Engineer: Which surface of the target does this nanobody cover?

Analyst: A patch of a DUF6883 domain-containing protein from Thermus, made of a helix, neighboring strands and a loop, where glutamates mix with hydrophobic side chains. Every structure and binding effect here comes from a prediction model, not a laboratory test.

Engineer: The target sequence is: MALGFSPEAPEALEEALLRHTEEAEEVARRPGFLGQGLVLVLRGPLRGPRREVLLQSVWYLEEEGAAARLVTAYPWRGR

The starting nanobody is: EVQLVESGGGLVQAGGSLRLSCVASGITIRYGVMAWYRQPPGNERDWVATIFAKVKLYADSVKGRFTVSRDNAKNTLYLQMNSLEPEDTATYYCWDHGNGIWGQGTLVTVSS

Co-folded model of the target and the binder:
């Protein structure tokens, strides 16, 4: 049931997460801490070597959108 | 190696439009954060617009007039600039956060 990513080859997961962000839909956004930056919630496929899942990912975009950082991510089951 | 090459700058009258392009060459560009910045003559480089996923962010001074977009098939980032004003005069640079690189810039001059 694992997606097939190896902890010894993290670049595959990184690339899959970037592709996930390209395909995902925005489902929520909120101002960041003290109104700085943006917290963005995306939902879309994450494609692993063996299978894909529907992923919800939470990202923090720094002020001016200079960088995006993954905060958390988990499979989305329709809740 | 990844190179970013901007184009589409030029001289335009106030109220006019231009579309800037930023083409990645060399290897495949990453789809993380990409942005446009501009440097007015004699001033510091200022943020203009950012694209991440399908999310687009804009500086207050350009909201409603500028649109950032990306064409993945062409490895190209665009900036559509409408209703140009003389204060938009600057060298425009694209930025690719994933590779940490800047383009060489394209000059936009808006005459009144």
């Amino acid at each position: 049931m694992a997606l097939g990513f190896s902890p010894e080859a993290p670049e595959a997961l990184e690339e899959a997460l970037l592709r996930h962000t390209e395909e995902a839909e925005e489902v929520a956004r909120r101002p960041g801490f003290l109104g700085q930056g943006l917290v963005l919630v995306l939902r879309g496929p994450l494609r692993g070597p063996r299978r894909e899942v529907l992923l919800q990912s939470v990202w923090y975009l720094e002020e001016e959108g200079a960088a995006a950082r993954l905060v958390t991510a988990y499979p989305w089951r329709g809740r | 190696e990844v190179q970013l090459v901007e184009s589409g700058g030029g001289l335009v009258q106030a109220g006019g439009s231009l579309r800037l392009s930023c083409v990645a060459s060399g290897i495949t560009i990453r789809y993380g954060v990409m942005a446009w910045y501009r440097q007015p003559p004699g001033n510091e480089r200022d943020w203009v617009a950012t694209i991440f996923a399908k999310v687009k962010l804009y500086a207050d001074s350009v909201k409603g007039r500028f649109t950032v977009s990306r064409d993945n098939a062409k490895n190209t980032l665009y900036l559509q600039m409408n209703s140009l004003e003389p204060e938009d005069t600057a060298t425009y640079y694209c930025w690719d956060h994933g590779n940490g690189i800047w383009g060489q810039g394209t000059l936009v001059t808006v005459s009144s």

Numbering runs sequentially along each chain, without an antibody scheme. How does the binder sit?

Analyst: Its CDR2 residue Phe52 lies against target Thr21, Leu40, Trp59, Leu61 and Ala68. Binder Lys54 forms a salt bridge with target Glu25, while binder Trp47 and Thr50 hydrogen-bond to the backbone of target Glu64.

Engineer: Does the Thr50Ser + Ala53Tyr mutant bind less or more avidly than the starting sequence?

Analyst: Less avidly, by prediction, so it is dropped. In CDR2, Thr50 holds the target loop at Glu64 and Gly65, and Ala53 rests on target Thr21. Serine removes a methyl group and tyrosine adds a ring that may not fit, but the mutant has no reliable pose to confirm either explanation.

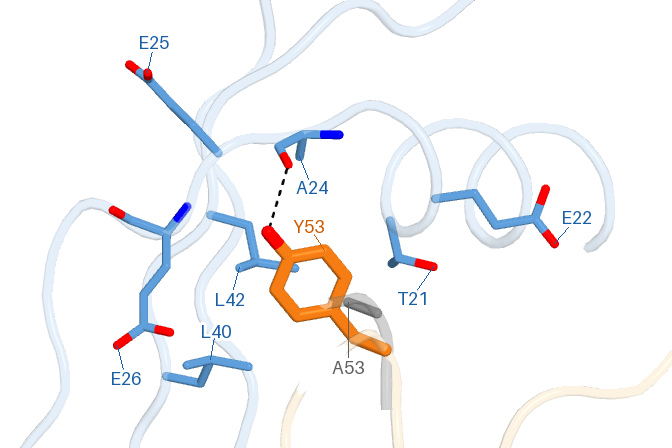
Ala53Tyr near target Thr21, Glu25 and Leu42, with the old side chain gray, the new one orange and target residues blue. The close-ups each come from a single predicted structure, whose polar contacts are dashed; a bond that most other predictions lack is treated as absent in the text.

Engineer: Would Val33Tyr + Phe52Ile hurt how the binder sticks?

Analyst: Yes, it's predicted to hurt badly. Val33 in CDR1 touches target Ala67 and Ala68, beside the Phe52 site. Tyrosine may crowd that spot, and isoleucine lacks phenylalanine's broad face, though the mutant cannot be placed with confidence.

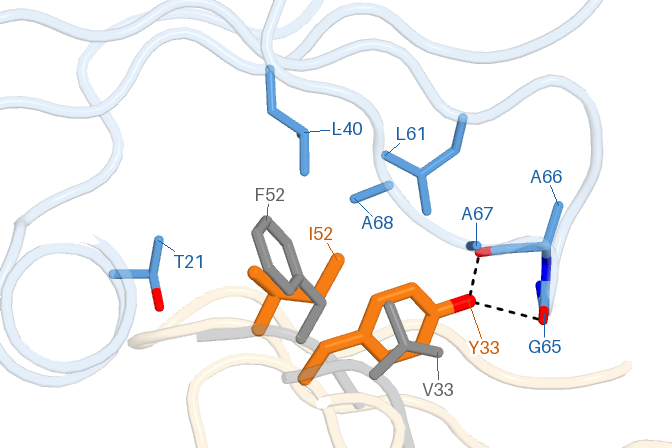
Val33Tyr + Phe52Ile among target Thr21, Leu40, Leu61 and Ala68.

Engineer: Is binding gained or reduced with Gly100Lys?

Analyst: Neither; predicted binding is about unchanged, and the parent sequence stays. This CDR3 position makes no lasting target contact with either residue, so the added charge apparently finds no partner.

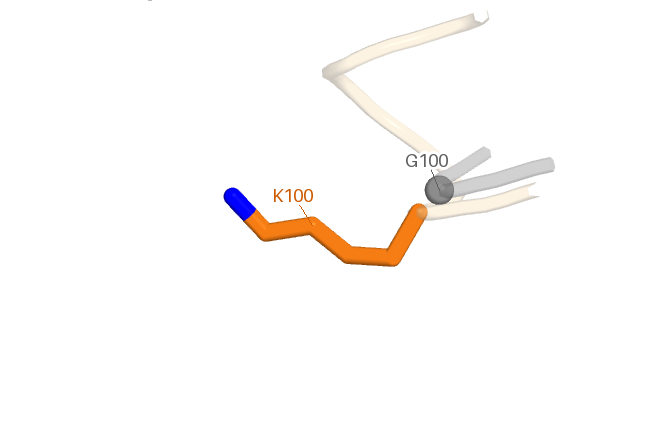
Gly100Lys, with no target residue near enough to draw.

Engineer: Does Tyr31Pro + Met34Lys bind less or more avidly than the parent sequence?

Analyst: More avidly, as modelled, and both CDR1 mutations carry forward. Tyr31 only grazes target Glu22, whereas proline sits against Leu18, Arg19 and Glu22 on the target helix. Binder Arg30 also gains a salt bridge to target Glu15. Proline's rigid ring may shape the loop to suit the helix. Position 34 has no steady contact before or after, but could contribute indirectly.

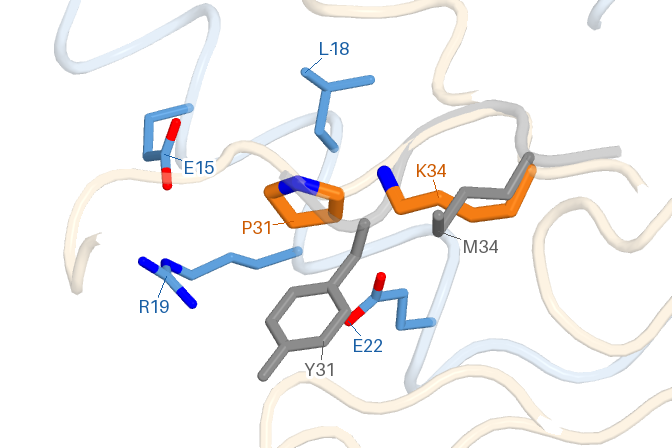
Tyr31Pro + Met34Lys with target Glu15, Leu18, Arg19 and Glu22.

Engineer: Would Phe52Tyr hurt binding?

Analyst: Yes, the predicted loss is large. The ring still meets target Thr21, Leu40, Trp59, Leu61 and Ala68, so the contacts alone don't explain it. Plausibly the added hydroxyl gives up water on entering this mostly nonpolar site and gets no hydrogen bond in return.

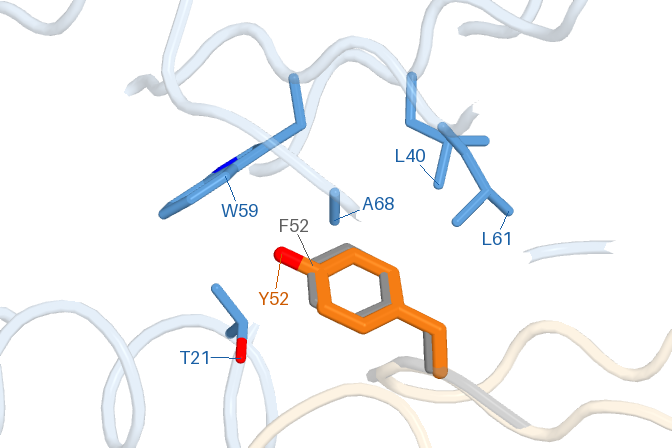
Phe52Tyr among target Thr21, Leu40, Trp59, Leu61 and Ala68.

Engineer: Is binding gained or reduced with Arg30Lys + Pro31Tyr?

Analyst: Reduced, in the prediction. Lys30 keeps the positive charge but leans on target Glu22 instead of pairing with Glu15. Tyr31 touches target Leu18 and Arg19 without proline's Glu22 contact, and binder His97 picks up target Ala66. The lost salt bridge or a looser loop could be responsible.

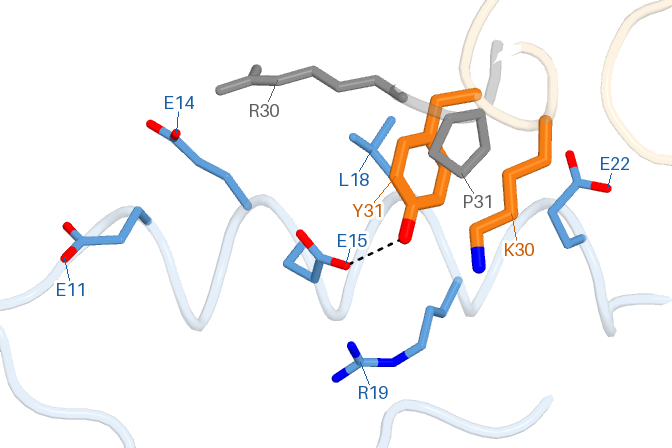
Arg30Lys + Pro31Tyr beside target Glu15, Leu18, Arg19 and Glu22.

Engineer: Does Pro31Arg + Phe52Leu bind less or more avidly?

Analyst: Far less avidly, the model predicts, with no dependable pose. The mutant replaces both the proline against the target helix and the aromatic ring in the hydrophobic site. Leucine may underfill that site, but the two effects can't be separated.

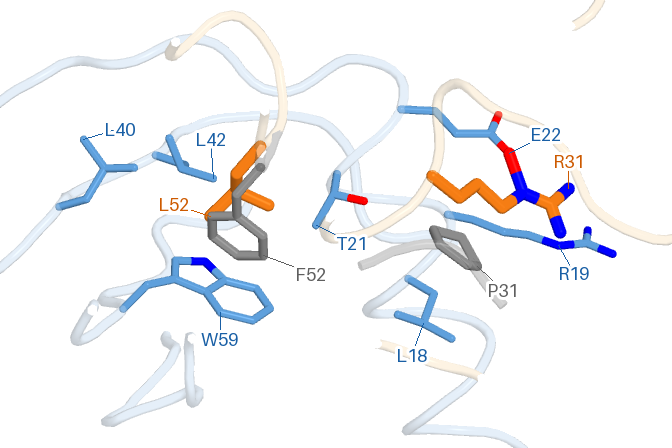
Pro31Arg + Phe52Leu with target Leu18, Thr21, Leu40 and Trp59.

Engineer: Would Ala53Gly + Val55Tyr hurt the binder's hold?

Analyst: Yes, it's expected to hurt greatly. In CDR2, Val55 touches only target Leu40, while tyrosine also reaches Leu38 and Leu61 and hydrogen-bonds to Arg29. Gly53, however, loses alanine's packing against target Thr21. Glycine may loosen the loop, or tyrosine may crowd the Phe52 site despite its extra contacts.

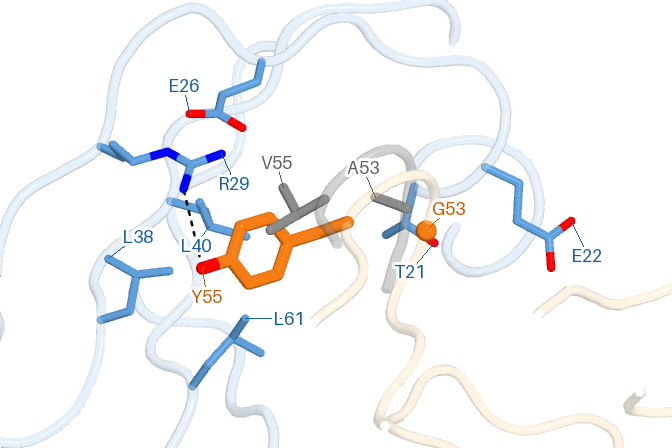
Ala53Gly + Val55Tyr near target Thr21, Arg29, Leu38 and Leu40.

Engineer: Is binding gained or reduced with Val33Ala?

Analyst: Gained, by prediction, and this becomes the parent sequence. Valine presses on target Ala67 and Ala68, whereas alanine only brushes that stretch. Binder Pro31 leaves target Arg19 and Glu22 for Glu14, Leu17 and Trp59, keeping Leu18, and binder Arg30 switches its salt bridge from target Glu15 to Glu14. The smaller side chain seems to let CDR1 settle onto a more hydrophobic surface.

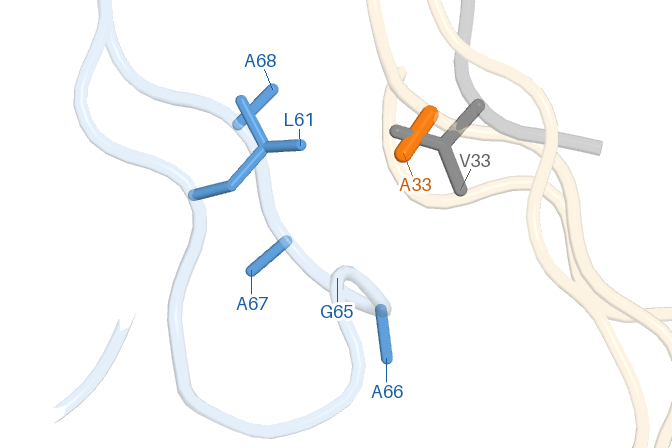
Val33Ala beside target Leu61 and Gly65 through Ala68.

Engineer: Does Arg30Glu + Pro31Leu bind less or more avidly than this parent sequence?

Analyst: Much less avidly, as computed. Position 30 trades its salt bridge with target Glu14 for one with Arg19, but lies near the like charge of target Glu22. Leu31 meets target Leu18 and Arg19, abandoning Leu17 and Trp59. Binder Thr50, Trp95 and His97 lose hydrogen bonds to the target backbone, suggesting a broad shift in fit.

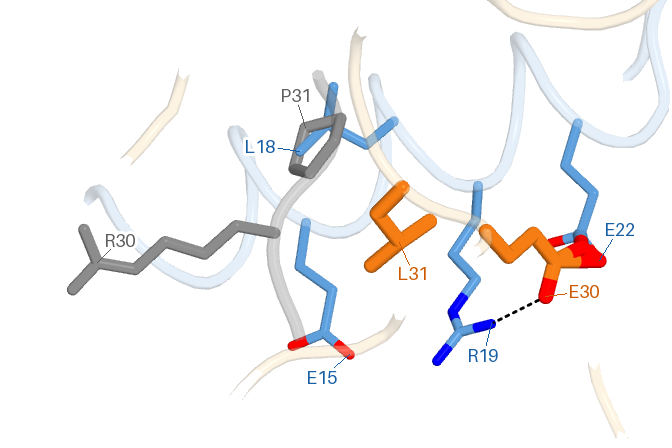
Arg30Glu + Pro31Leu near target Leu18, Arg19 and Glu22, with the old binder laid onto the new pose.

Engineer: Would Arg30Glu + His97Asp hurt how it sticks?

Analyst: No, the prediction shows no real effect, so the parent sequence stands. Glu30 turns the salt bridge with target Glu14 into a meeting of like charges. In CDR3, Asp97 keeps histidine's hydrogen bond to the backbone of target Ala68 and adds a salt bridge with target Arg69. A loss and a gain may be cancelling.

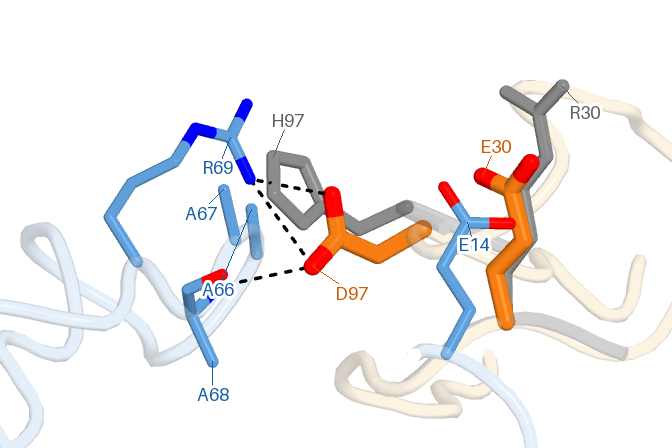
Arg30Glu + His97Asp with target Glu14, Ala68 and Arg69.

Engineer: Is binding gained or reduced with Pro31Leu + Gly98Arg?

Analyst: Reduced, according to the model. In CDR3, Arg98 pairs with target Glu14 and touches Leu18, where glycine makes no steady contact, but binder Arg30 loses its own bridge to that glutamate. Leu31 shifts to target Glu15, Leu18 and Arg19, and binder Trp47 and Thr50 lose their bonds to target Glu64. The new salt bridge seems merely to replace an old one.

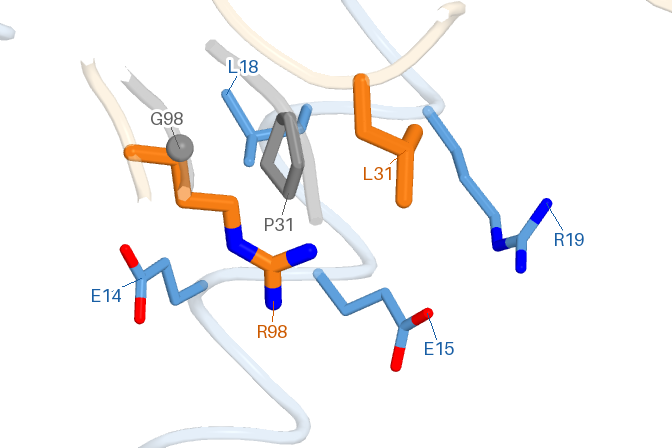
Pro31Leu + Gly98Arg near target Glu14, Glu15 and Leu18, with the old binder superposed on the new pose.

Engineer: Does Pro31Leu + Asn99His bind less or more avidly?

Analyst: Far less avidly, in the prediction. Leu31 retains target Leu17, Leu18 and Trp59 but loses Glu14, while CDR3 position 99 has no stable contact either way. Binder Trp95 and His97 lose their bonds to the backbone of target Ala66 and Ala68. Leucine is the suspect, since each mutant carrying it fares worse, though always alongside another mutation.

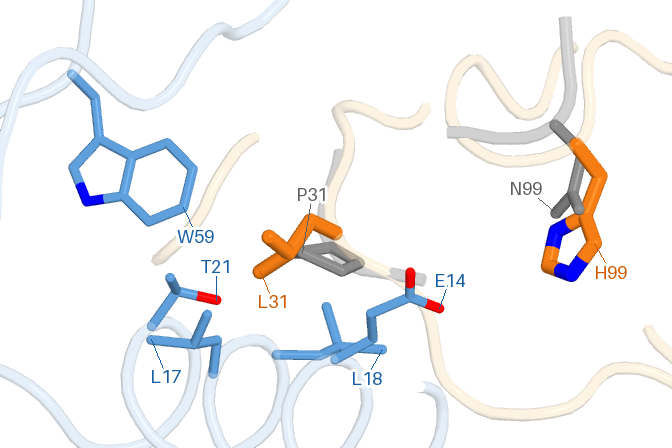
Pro31Leu + Asn99His with target Glu14, Leu17, Leu18 and Trp59.

Engineer: Would Val55Ala hurt binding?

Analyst: Yes, it's predicted to hurt. Valine rests against target Leu40, which alanine hardly reaches. Binder Leu57 picks up target Leu38, but binder His97 loses its hold on target Ala68. Valine's branched side chain probably supplies useful hydrophobic cover on the strand.

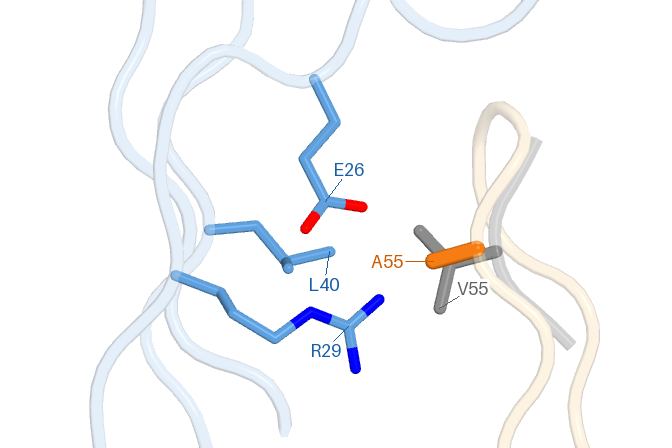
Val55Ala beside target Glu26, Arg29 and Leu40.

Engineer: Is binding gained or reduced with Ala53Val + Leu57Thr?

Analyst: Sharply reduced, as modelled. Ala53 fits against target Thr21 and Leu42, while valine exchanges Thr21 for Leu40. Position 57, also in CDR2, only skims the target with either residue. Binder Trp47 and Thr50 lose their bonds to target Glu64, so the extra bulk at 53 may be displacing CDR2.

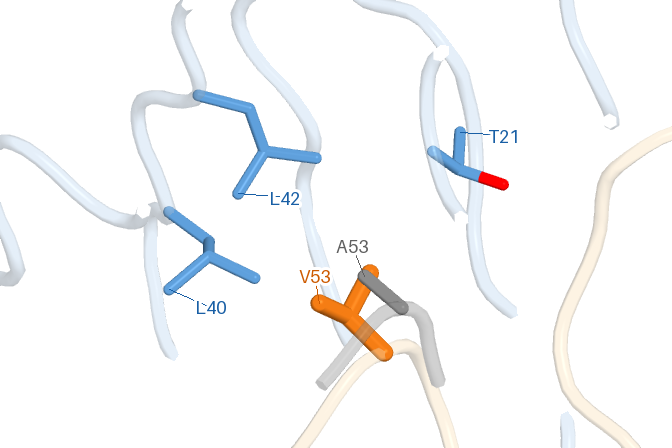
Ala53Val among target Thr21, Leu40 and Leu42.

Engineer: Does Leu57Lys + His97Asp bind less or more avidly?

Analyst: More avidly, by prediction, and both join the parent sequence. Where leucine makes only glancing contact, Lys57 hydrogen-bonds to the backbone of target Glu62 and Glu63, an acidic loop that should suit an amine. Asp97 gives up histidine's bond to target Ala68 but keeps Ala66 and pairs with Arg69. Together these apparently outweigh the loss of the bonds from binder Trp47 and Thr50 to target Glu64.

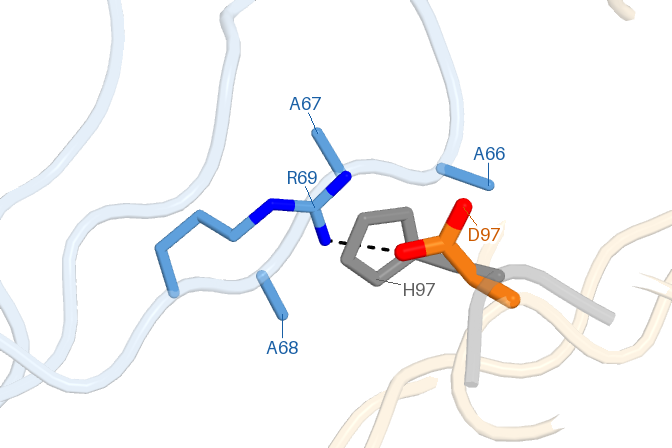
His97Asp beside target Ala66, Ala67, Ala68 and Arg69.

Engineer: Would Pro31Gly + Phe52Leu hurt the binder's hold?

Analyst: Yes, it's expected to hurt severely. Of phenylalanine's target partners, Leu52 keeps only Leu61. Gly31 loses proline's packing against target Glu14 and Leu17, and binder Arg30 loses its salt bridge. New hydrogen bonds from binder Gly32 to target Thr21 and binder Asn72 to target Glu22 seem poor compensation.

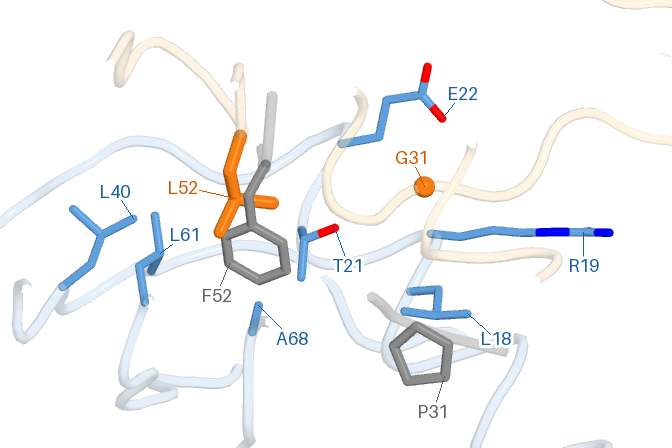
Pro31Gly + Phe52Leu with target Leu18, Thr21, Leu40 and Leu61.

Engineer: Is binding gained or reduced with Arg30Gly + Asp97Tyr?

Analyst: Greatly reduced, the model predicts. The salt bridges to target Glu14 and Arg69 both disappear: Gly30 scarcely reaches the helix, and Tyr97 lies on target Ala67 and Ala68. Binder Arg70 gains a bridge to target Glu22, which apparently cannot replace them.

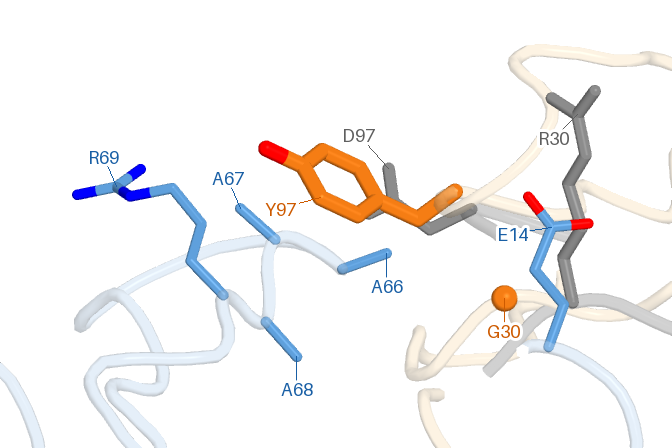
Arg30Gly + Asp97Tyr with target Glu14, Ala67, Ala68 and Arg69.

Engineer: Which design comes out best overall?

Analyst: The one carrying Tyr31Pro + Val33Ala + Met34Lys + Leu57Lys + His97Asp. It is predicted to bind far better than the start, with a confidently modelled interface.

Its sequence is: EVQLVESGGGLVQAGGSLRLSCVASGITIRPGAKAWYRQPPGNERDWVATIFAKVKKYADSVKGRFTVSRDNAKNTLYLQMNSLEPEDTATYYCWDDGNGIWGQGTLVTVSS

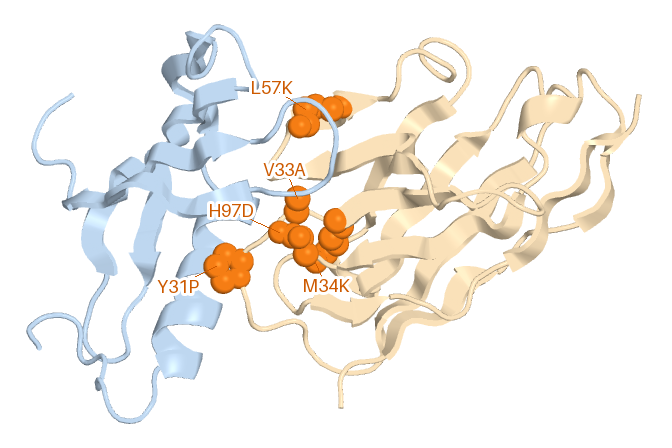
The final complex, with the target pale blue, the binder pale orange and side chains that differ from the start as orange spheres.

Engineer: What does this target want from a binder?

Analyst: The predictions favor phenylalanine at binder position 52, against target Thr21, Leu40, Trp59, Leu61 and Ala68, flanked by a small Ala53 and a branched Val55. In CDR1 they favor alanine at 33 and, though it is never tested alone, proline at 31 against the target helix. Around that core they favor matched polar partners: binder Arg30 with target Glu14, Lys54 with target Glu25, Asp97 with target Arg69, and Lys57 with the target loop's backbone. Binder Lys34 has no demonstrated role of its own.

They argue directly against adding a hydroxyl at 52 or trimming 55 to alanine. From paired mutations, they also discourage aliphatic residues at 52, resizing 53, replacing Pro31, and removing the salt bridges at 30 and 97 together. A new contact is worth judging by what it displaces elsewhere.